Side-chain recognition between a nanobody and a bacterial dehydratase

The starting design is a 123-residue nanobody that lies across a helix, a loop and neighbouring strands of its target, a putative bacterial pterin-4-alpha-carbinolamine dehydratase. The structures described here are predictions, and every binding outcome is computed from them rather than measured.

Target sequence: MKPLLDLATVTEQLARRSGWCISSNHKVIEKSFVFDTFPAAFSFMTRVAFWAECNDHHPDWRNVYNRVEVRLTTHDSGGLTQNDLDLAQMMDTLIEA

Starting nanobody: EVQLVESGGGLVKPGGSLRLSCAASGRSISSFHLAWFRQAPGKEREFVSAIYNDGLIVYADSVKGRFTISRDNAKNSLYLQMNSLRAEDTAVYYCAALPVSDDGEIEPAPNYWGQGTLVTVSS

Computed backbone of the complex, before any changes:
């Protein structure tokens, strides 16, 4: 079971990012990714899937056409862990290119 | 969209006190997690304190016991009471509003920042 992050760490790291929302109970972070086309959205999800499998940490997400709505949390820990922030960073890195 | 304006900065001697204010307009501060950050010359911006929208308060270790964060929803304002100030507290202090999500559909939501207010602690 991964340790929960302290909220100072969560606040600091998410303040540096764009588009990530913290849930009111501080246990989930969410972001909507919007692409030009469905294949671009699906390609993003496929690239994330490789990282998720390698790191054994998977997003809770949905795709509608060109949008991917992402929710990150660590269910076994009951909140946010470093795995959630690492996955958020990975997703942001994919769209920064 | 929310606009944030800090005030209350100034020059103060070590051991002194200041109270910073952050006035919000456009949206209610109750819709956000609220925080203070600071940036000293030549350093990266660092976390000072947060008050989450449910009222939970967090402080950086370096300010615990000396600083007190608070909010007033009626005045749509965030505050930082700074006591026992030290030279290392010298920085530009920023107010931040971080989006809260509990909705089913996720909309893009940026973090919002004020312009900063300078606090100088010097003999």
């Amino acid at each position: 079971m991964k340790p929960l992050l302290d909220l100072a760490t969560v606040t600091e790291q998410l303040a540096r990012r764009s588009g990530w929302c913290i849930s009111s109970n501080h246990k989930v972070i969410e972001k909507s990714f919007v692409f030009d086309t469905f294949p671009a959205a699906f390609s993003f999800m496929t690239r994330v899937a490789f990282w998720a499998e390698c790191n054994d940490h998977h997003p809770d997400w949905r795709n509608v056409y060109n949008r991917v709505e992402v929710r990150l949390t660590t269910h076994d820990s009951g909140g946010l862990t470093q795995n959630d922030l690492d996955l958020a960073q990975m997703m942001d890195t994919l769209i920064e290119a | 969209e929310v606009q944030l304006v800090e005030s209350g900065g100034g020059l103060v001697k070590p051991g002194g006190s200041l109270r910073l204010s952050c006035a919000a307009s456009g949206r209610s501060i109750s819709s956000f997690h609220l925080a203070w950050f600071r940036q000293a010359p030549g350093k990266e911006r660092e976390f000072v304190s947060a008050i989450y929208n449910d009222g939970l308060i967090v402080y950086a270790d370096s300010v615990k016991g000396r600083f007190t964060i608070s909010r007033d929803n009626a005045k749509n304002s965030l505050y930082l009471q700074m006591n026992s100030l030290r030279a290392e507290d010298t920085a530009v202090y920023y107010c931040a509003a971080l989006p809260v999500s509990d909705d089913g559909e996720i909309e893009p939501a940026p973090n919002y920042w004020g312009q900063g207010t300078l606090v100088t602690v010097s003999s």

Numbering runs sequentially along each chain and follows no antibody scheme. The nanobody's framework residues Phe37, Phe47 and Trp113 cover the target helix from Ala8 to Ala15. Of its three binding loops, CDR1 places His33 against target Ile22, while CDR2 sets Tyr52 against target Leu7 and His26. CDR3 forms main-chain hydrogen bonds with target Ile22 through Pro99 and Ser101, then lays Ile106 on the target's strands. Each round is compared with the reference, the best design up to that point.

Round 1 shortens an acidic side chain in CDR3 with E105D, and the modelled interaction stays about the same. Asp105 gains a salt bridge to target Arg62 but, like the glutamate before it, lies near the negative charge of target Glu69. Binder Ile106 also loses its backbone hydrogen bonds to target Ser32 and Arg67, so gains and losses may cancel.

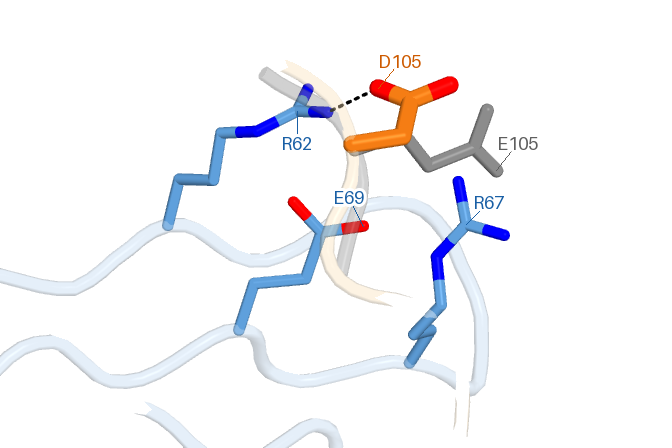
E105D with the old side chain in gray, the new one in orange, and target Arg62, Arg67 and Glu69 in blue. These views use one predicted model apiece and draw its polar contacts as dashes; only those that persist from model to model count as bonds in the text.

In round 2, S101M and I106V together weaken the modelled interaction. Met101 keeps the main-chain bond to target Ile22 and reaches target Ser23, Val28 and Ile29, but gives up serine's hydrogen bond to target Glu30. Val106, one carbon smaller than isoleucine, no longer rests on target Glu30, Lys31, Ser32 and Glu69. Either substitution could be responsible.

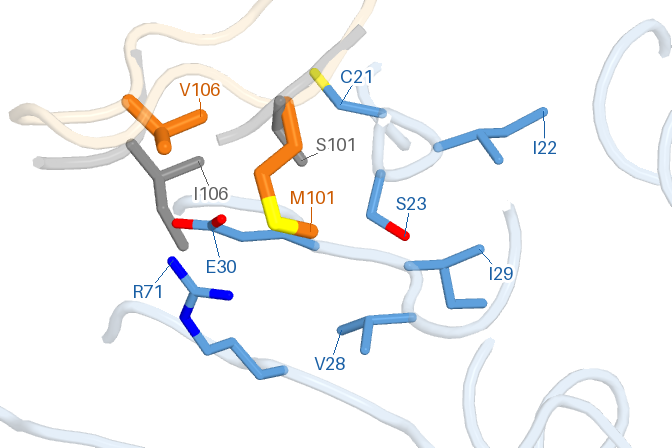
S101M and I106V beside target Ile22, Ser23, Val28, Ile29 and Glu30.

Round 3 combines H33V with Y52H and leaves the predicted strength essentially unchanged. Val33 cannot make histidine's hydrogen bonds to the backbone of target Ile22 and Ser23, and only grazes the surface. His52 loses the bond to the backbone of target Leu7, yet still lies against target Leu7 and His26 and bonds to Thr11. A smaller ring seems able to do much of tyrosine's work.

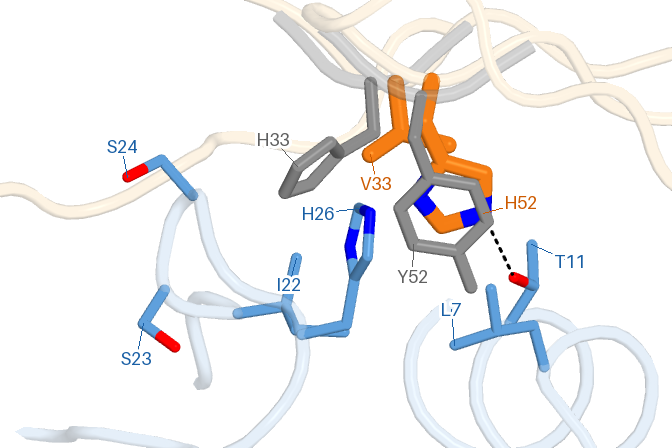
H33V and Y52H among target Leu7, Thr11, Ile22, Ser23 and His26.

With N53H and I106Y in round 4, the modelled interaction holds level. His53 makes a hydrogen bond to target Ser24, which asparagine scarcely reaches. Tyr106 leaves the target's Glu30 to Ser32 stretch and lies on its Val34, Arg67 and Glu69, while binder Ser101 loses its bond to target Glu30. The new contacts may simply compensate for the old.

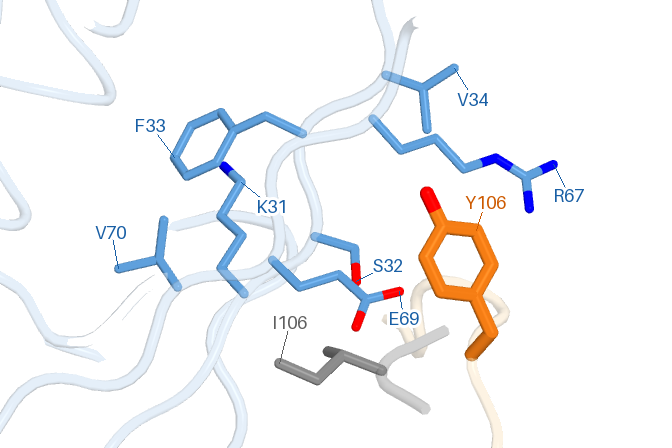
I106Y with target Lys31, Ser32, Val34, Arg67 and Glu69.

Round 5 introduces D103N and A109I, and the modelled interaction gets weaker. Asn103 finds a hydrogen bond to target Arg71 where aspartate has no lasting contact, and position 109 remains at the fringe of the interface. Target Glu30, however, loses both its bond to binder Ser101 and its contact with binder Ile106, which suggests that the pair unsettles CDR3.

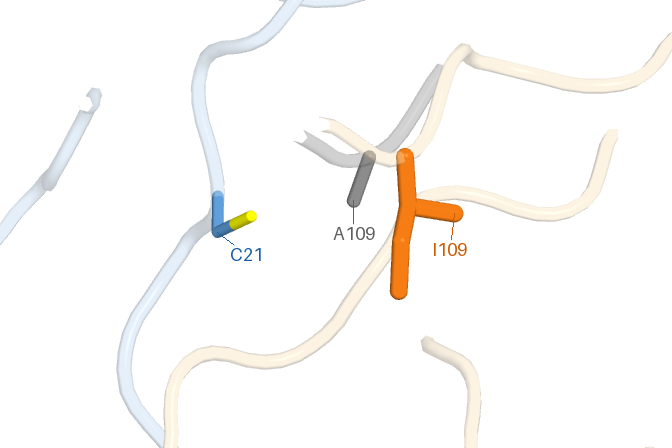
A109I near target Cys21.

The single substitution Y52V, in round 6, gives a weaker modelled interaction. Tyrosine spans target Leu7 and His26 and hydrogen-bonds to Thr11 and the Leu7 backbone, whereas valine retains only a nonpolar contact with Leu7. Its binder neighbours suffer too, with Asp54 losing its bond to target His26 and Leu56 and Val58 losing helix contacts. A short, branched side chain apparently cannot fill the ring's place or support the rest of CDR2.

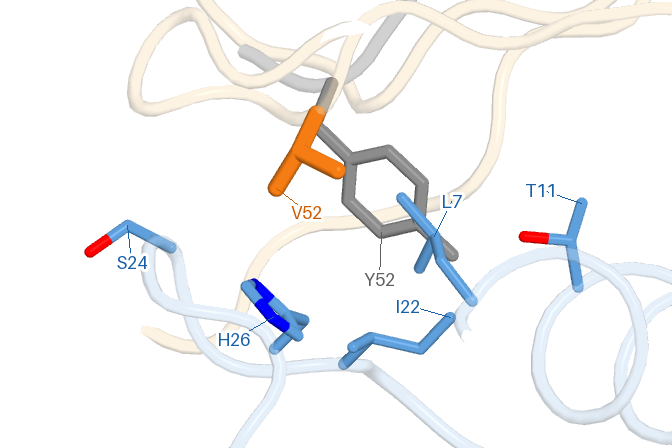
Y52V with target Leu7, Thr11, Ile22 and His26.

Round 7 trims two side chains with S101A and A109G, to little effect on the modelled interaction. Ala101 lacks the hydroxyl that bonds to target Glu30, but keeps its main-chain bond to target Ile22 and nestles against Cys21, Ser23 and Glu30. Gly109, like alanine, is marginal to the interface. The serine hydroxyl looks dispensable in this setting.

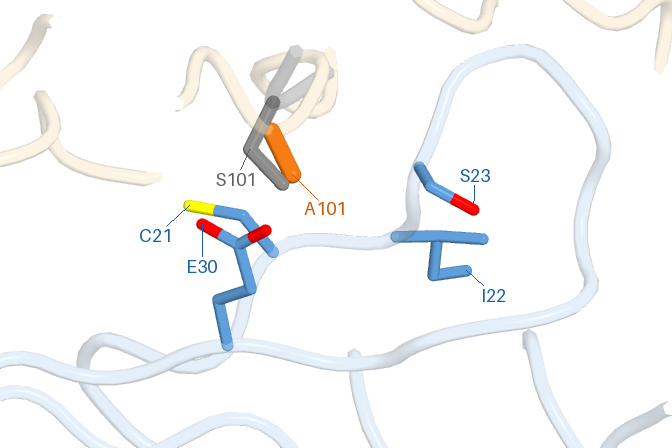
S101A beside target Cys21, Ile22, Ser23 and Glu30.

Y52W and P99M follow in round 8, and the predicted interaction weakens. Trp52 covers target Leu7, Ile22 and His26 but makes neither of tyrosine's hydrogen bonds. Met99 preserves proline's contacts with target Cys21 and Ile22. The cost might lie in the bulkier ring or in losing proline's restraint on CDR3, and this pair cannot distinguish them.

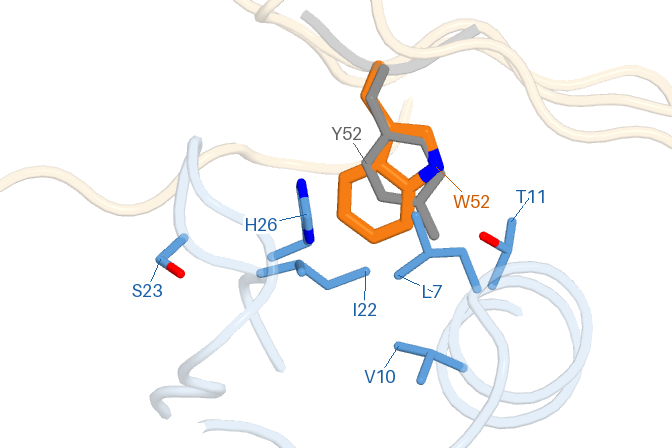
Y52W among target Leu7, Thr11, Ile22 and His26.

Round 9 pairs Y52P with P99M, and the modelled interaction becomes far weaker. No reliable arrangement of the complex emerges, so new contacts cannot be described. Since this design differs from that of round 8 only at position 52, the further decline points to proline, which lacks an aromatic face and may distort the CDR2 backbone.

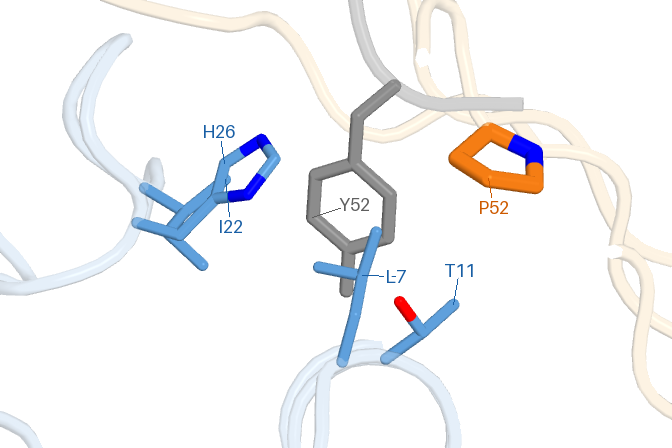
Y52P with target Leu7, Thr11, Ile22 and His26.

In round 10, V100Q and I106T make the modelled interaction weaker. Gln100 loses valine's close fit against target Ser24, and Thr106 merely brushes target Ser32 and Arg67, where isoleucine covers a broad patch of the strands. Both substitutions bring in polar groups without gaining hydrogen bonds to the target, probably a poor exchange for the lost packing.

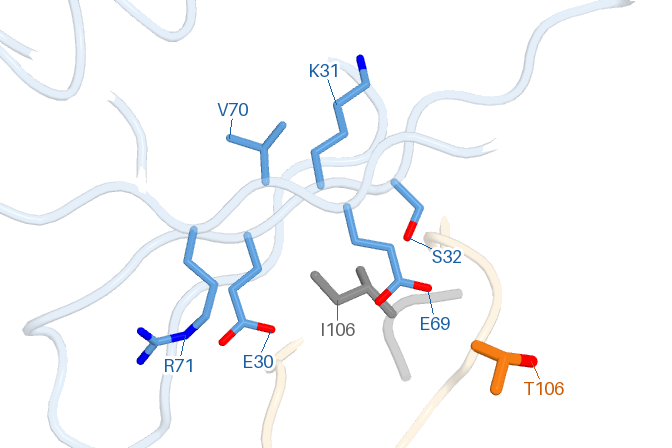
I106T beside target Glu30, Lys31, Ser32 and Glu69.

Round 11 makes the single substitution H33L, and the modelled interaction gets stronger. Leucine gives up histidine's bonds to the backbone of target Ile22 and Ser23 and sits lightly near target Thr11, Leu14 and Ile22. Binder Ile106 gains contact with target Arg71 while losing its backbone hydrogen bonds. These contacts do not readily explain the gain, although leucine may cost less than a polar ring to remove from water in this largely nonpolar spot. The H33L design replaces the starting design as the reference.

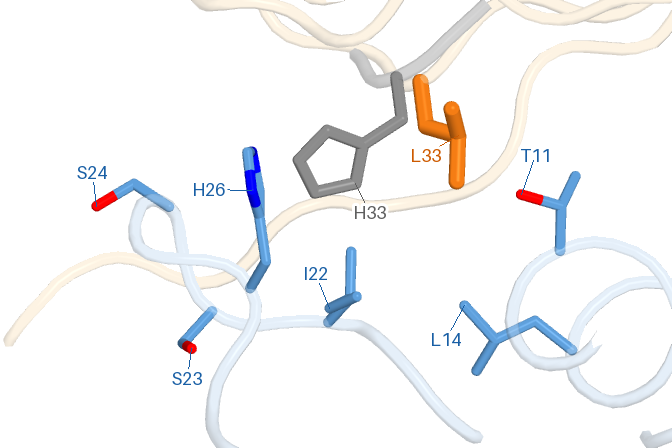
H33L among target Thr11, Leu14, Ile22 and Ser23.

Adding Y52L and A109H in round 12 leaves the modelled interaction much weaker. In the reference, Tyr52 lies against target Leu7, Ile22 and His26 and bonds to Thr11, while Ala109 just reaches target Gly19. The variant cannot be placed on the target with any certainty. Loss of the ring is a plausible cause, given round 6, but the larger residue at 109 may contribute.

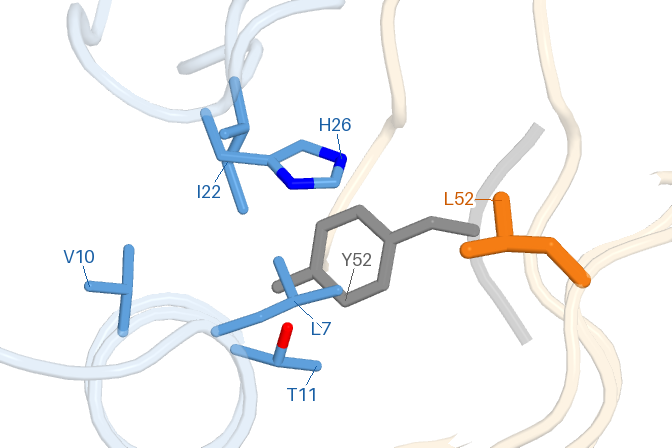
Y52L with target Leu7, Val10, Thr11, Ile22 and His26.

Round 13 tests P108G, with no appreciable change in predicted strength. Proline has no persistent target contact, and glycine only skims target Gly19. The position appears to tolerate a more flexible backbone, and the reference remains the H33L design.

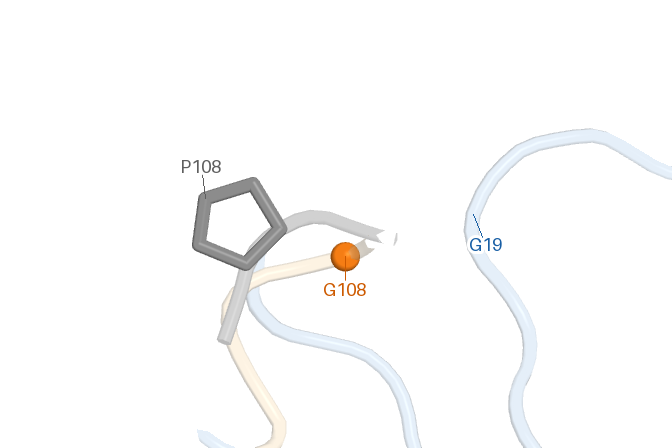
P108G near target Gly19.

With A50R in round 14, the modelled interaction gets weaker. Arginine presses on target Thr11, which alanine hardly meets, but binder Tyr52 loses its hydrogen bond to that threonine and its contacts with target Leu7 and Ile22. The long, charged side chain seems to make its own contact by displacing a more useful neighbour.

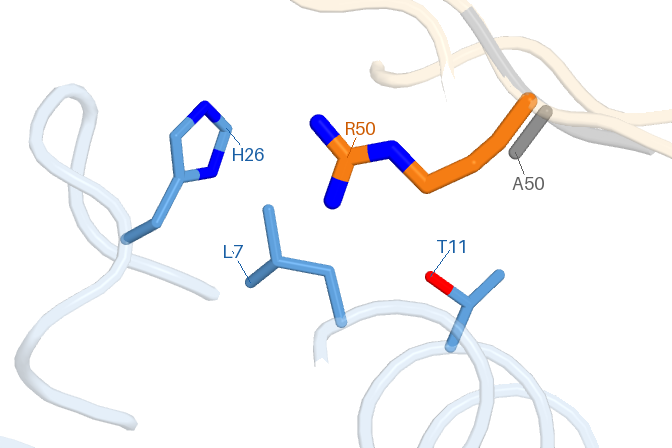
A50R beside target Leu7, Thr11 and His26.

Round 15 brings Y52F and N53R, which together strengthen the modelled interaction. Phe52 keeps the ring against target Leu7 and His26, though the bond to target Thr11 and the contact with Ile22 are gone. Arg53, like asparagine, only grazes target Ser24. The tyrosine hydroxyl is evidently not required here, but no new contact accounts for the gain, and neither substitution can be credited alone. Both join H33L in the reference.

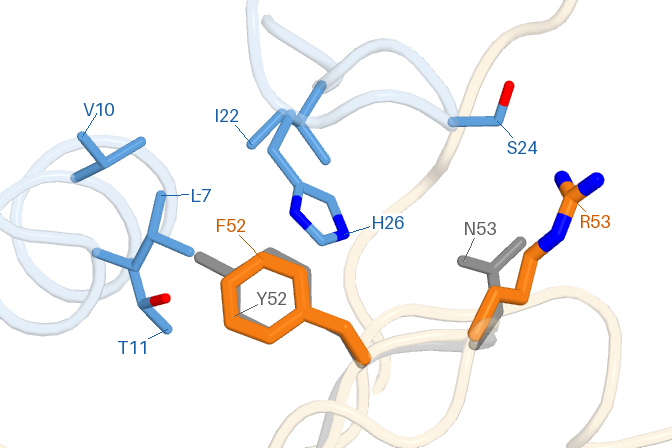
Y52F and N53R with target Leu7, Thr11, Ser24 and His26.

In round 16, L33H restores the original histidine alongside I106N, and the predicted interaction is weaker. His33 trades leucine's contact with target Thr11 for the earlier bonds to the backbone of target Ile22 and Ser23. Asn106 has little hold on the strands, where isoleucine covers target Glu30, Lys31, Ser32, Glu69 and Arg71. In light of rounds 10 and 11, both substitutions may carry a cost.

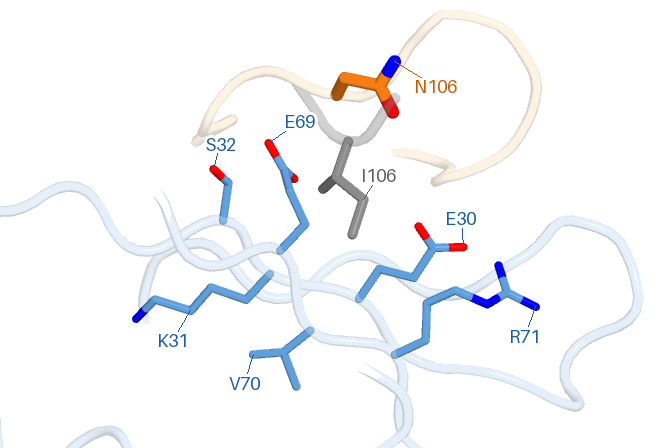
I106N beside target Glu30, Lys31, Ser32, Glu69 and Arg71.

Round 17 installs two isoleucines, F52I and V100I, and the modelled interaction loses strength. Ile52 makes only glancing contact with target Leu7 and His26, and binder Asp54 loses its bond to that histidine, as it does with valine at 52. Ile100 keeps valine's contact with target Ser24 but not with Ile22. The resemblance to round 6 suggests that shape matters at 52 and that nonpolar character alone is insufficient.

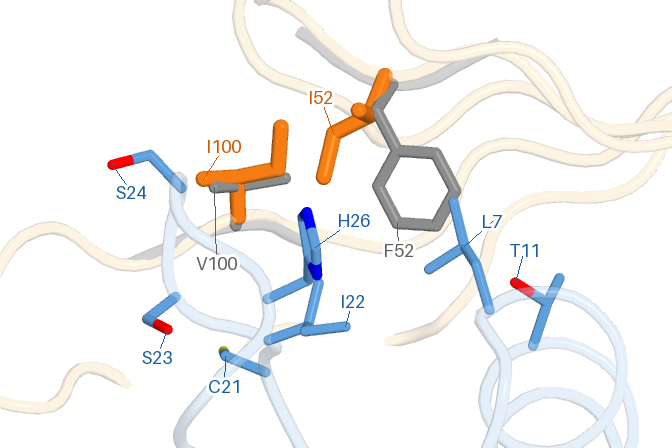
F52I and V100I among target Leu7, Ile22, Ser24 and His26.

P108G and P110K come together in round 18, giving a stronger modelled interaction. Neither position has a lasting target contact before or after, but contacts shift elsewhere in CDR3. Binder Asp102 now lies against target Ser24 and bonds to its backbone, replacing contacts from binder Val100 and Ser101. Ser101 settles against target Glu30, and binder Gly104 loses a bond to target Arg71. Removing two prolines may let the loop seat itself differently. Because P108G alone is neutral on an earlier reference, the gain probably depends on P110K or on the combination. Both substitutions are carried forward.

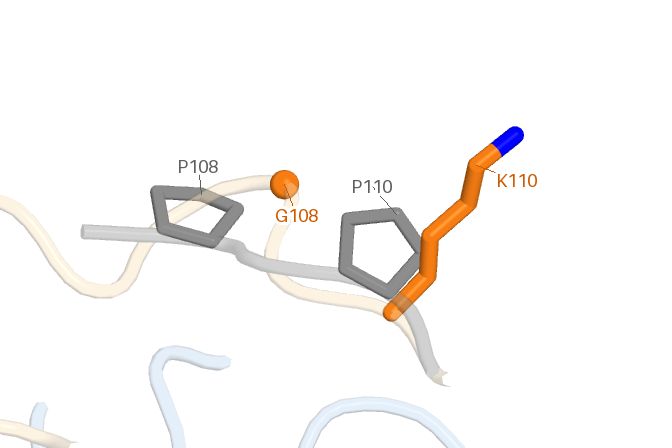
P108G and P110K, with no target residue near enough to be drawn.

Round 19 adds two charges with S31D and I57R, and the modelled interaction is about as strong as before. Neither position engages the target with its old or new side chain, which likely explains the indifference, although binder Phe37 loses contact with target Thr11. Neither substitution is kept.

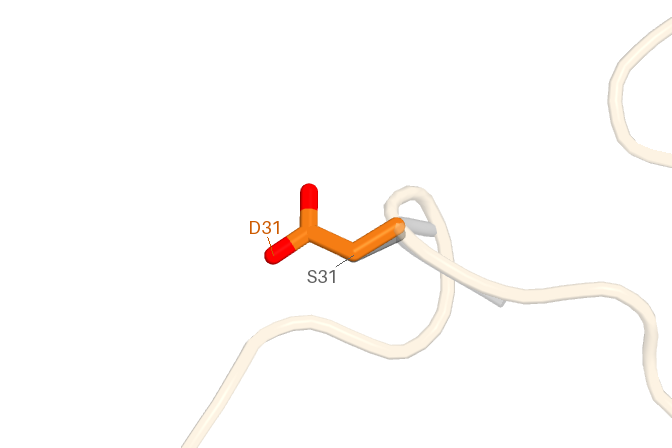
S31D, with no target residue close enough to appear.

The best design overall is therefore that of round 18, carrying H33L, Y52F, N53R, P108G and P110K. Its modelled interaction is far stronger than that of the starting design, and its interface is predicted with confidence.

Final nanobody: EVQLVESGGGLVKPGGSLRLSCAASGRSISSFLLAWFRQAPGKEREFVSAIFRDGLIVYADSVKGRFTISRDNAKNSLYLQMNSLRAEDTAVYYCAALPVSDDGEIEGAKNYWGQGTLVTVSS

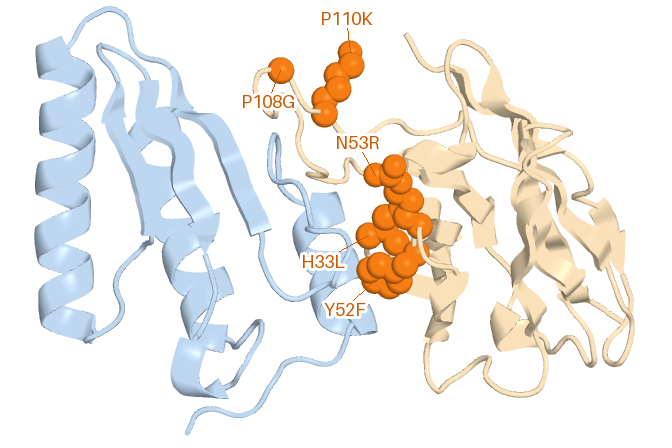
The whole final complex, with the target in pale blue, the binder in pale orange and the side chains that differ from the start as orange spheres.

Against this target, the predictions favor a binder that covers the helix from Leu7 to Ala15 with nonpolar side chains. The nanobody does so with Phe37, Phe47, Val58, Leu98 and Trp113, while its Asn111 bonds to the target backbone at the helix end. None of these is varied, so their role is inferred from contacts alone. At binder position 52, the preference is for a modestly sized aromatic ring against target Leu7 and His26, with binder Asp54 bonding to the histidine. At binder position 33, leucine is favored over histidine despite the hydrogen bonds it forgoes.

Along the target's loop and strands, the favored CDR3 holds the backbone of target Ile22 through Pro99 and a small residue at 101. It also sets Asp102 against target Ser24 and pairs Glu107 with target Arg67. Binder position 106 appears to need a substantial side chain with a broad nonpolar surface: isoleucine serves and tyrosine is tolerated, whereas valine, threonine and asparagine occur only in designs with weaker predicted binding, though every such test includes a second substitution. Away from direct contact, glycine at 108 with lysine at 110 is preferred to two prolines. The predictions argue against aliphatic residues or proline at 52, against crowding that position with arginine at 50, and against accepting a new contact without checking which neighbouring contacts it displaces.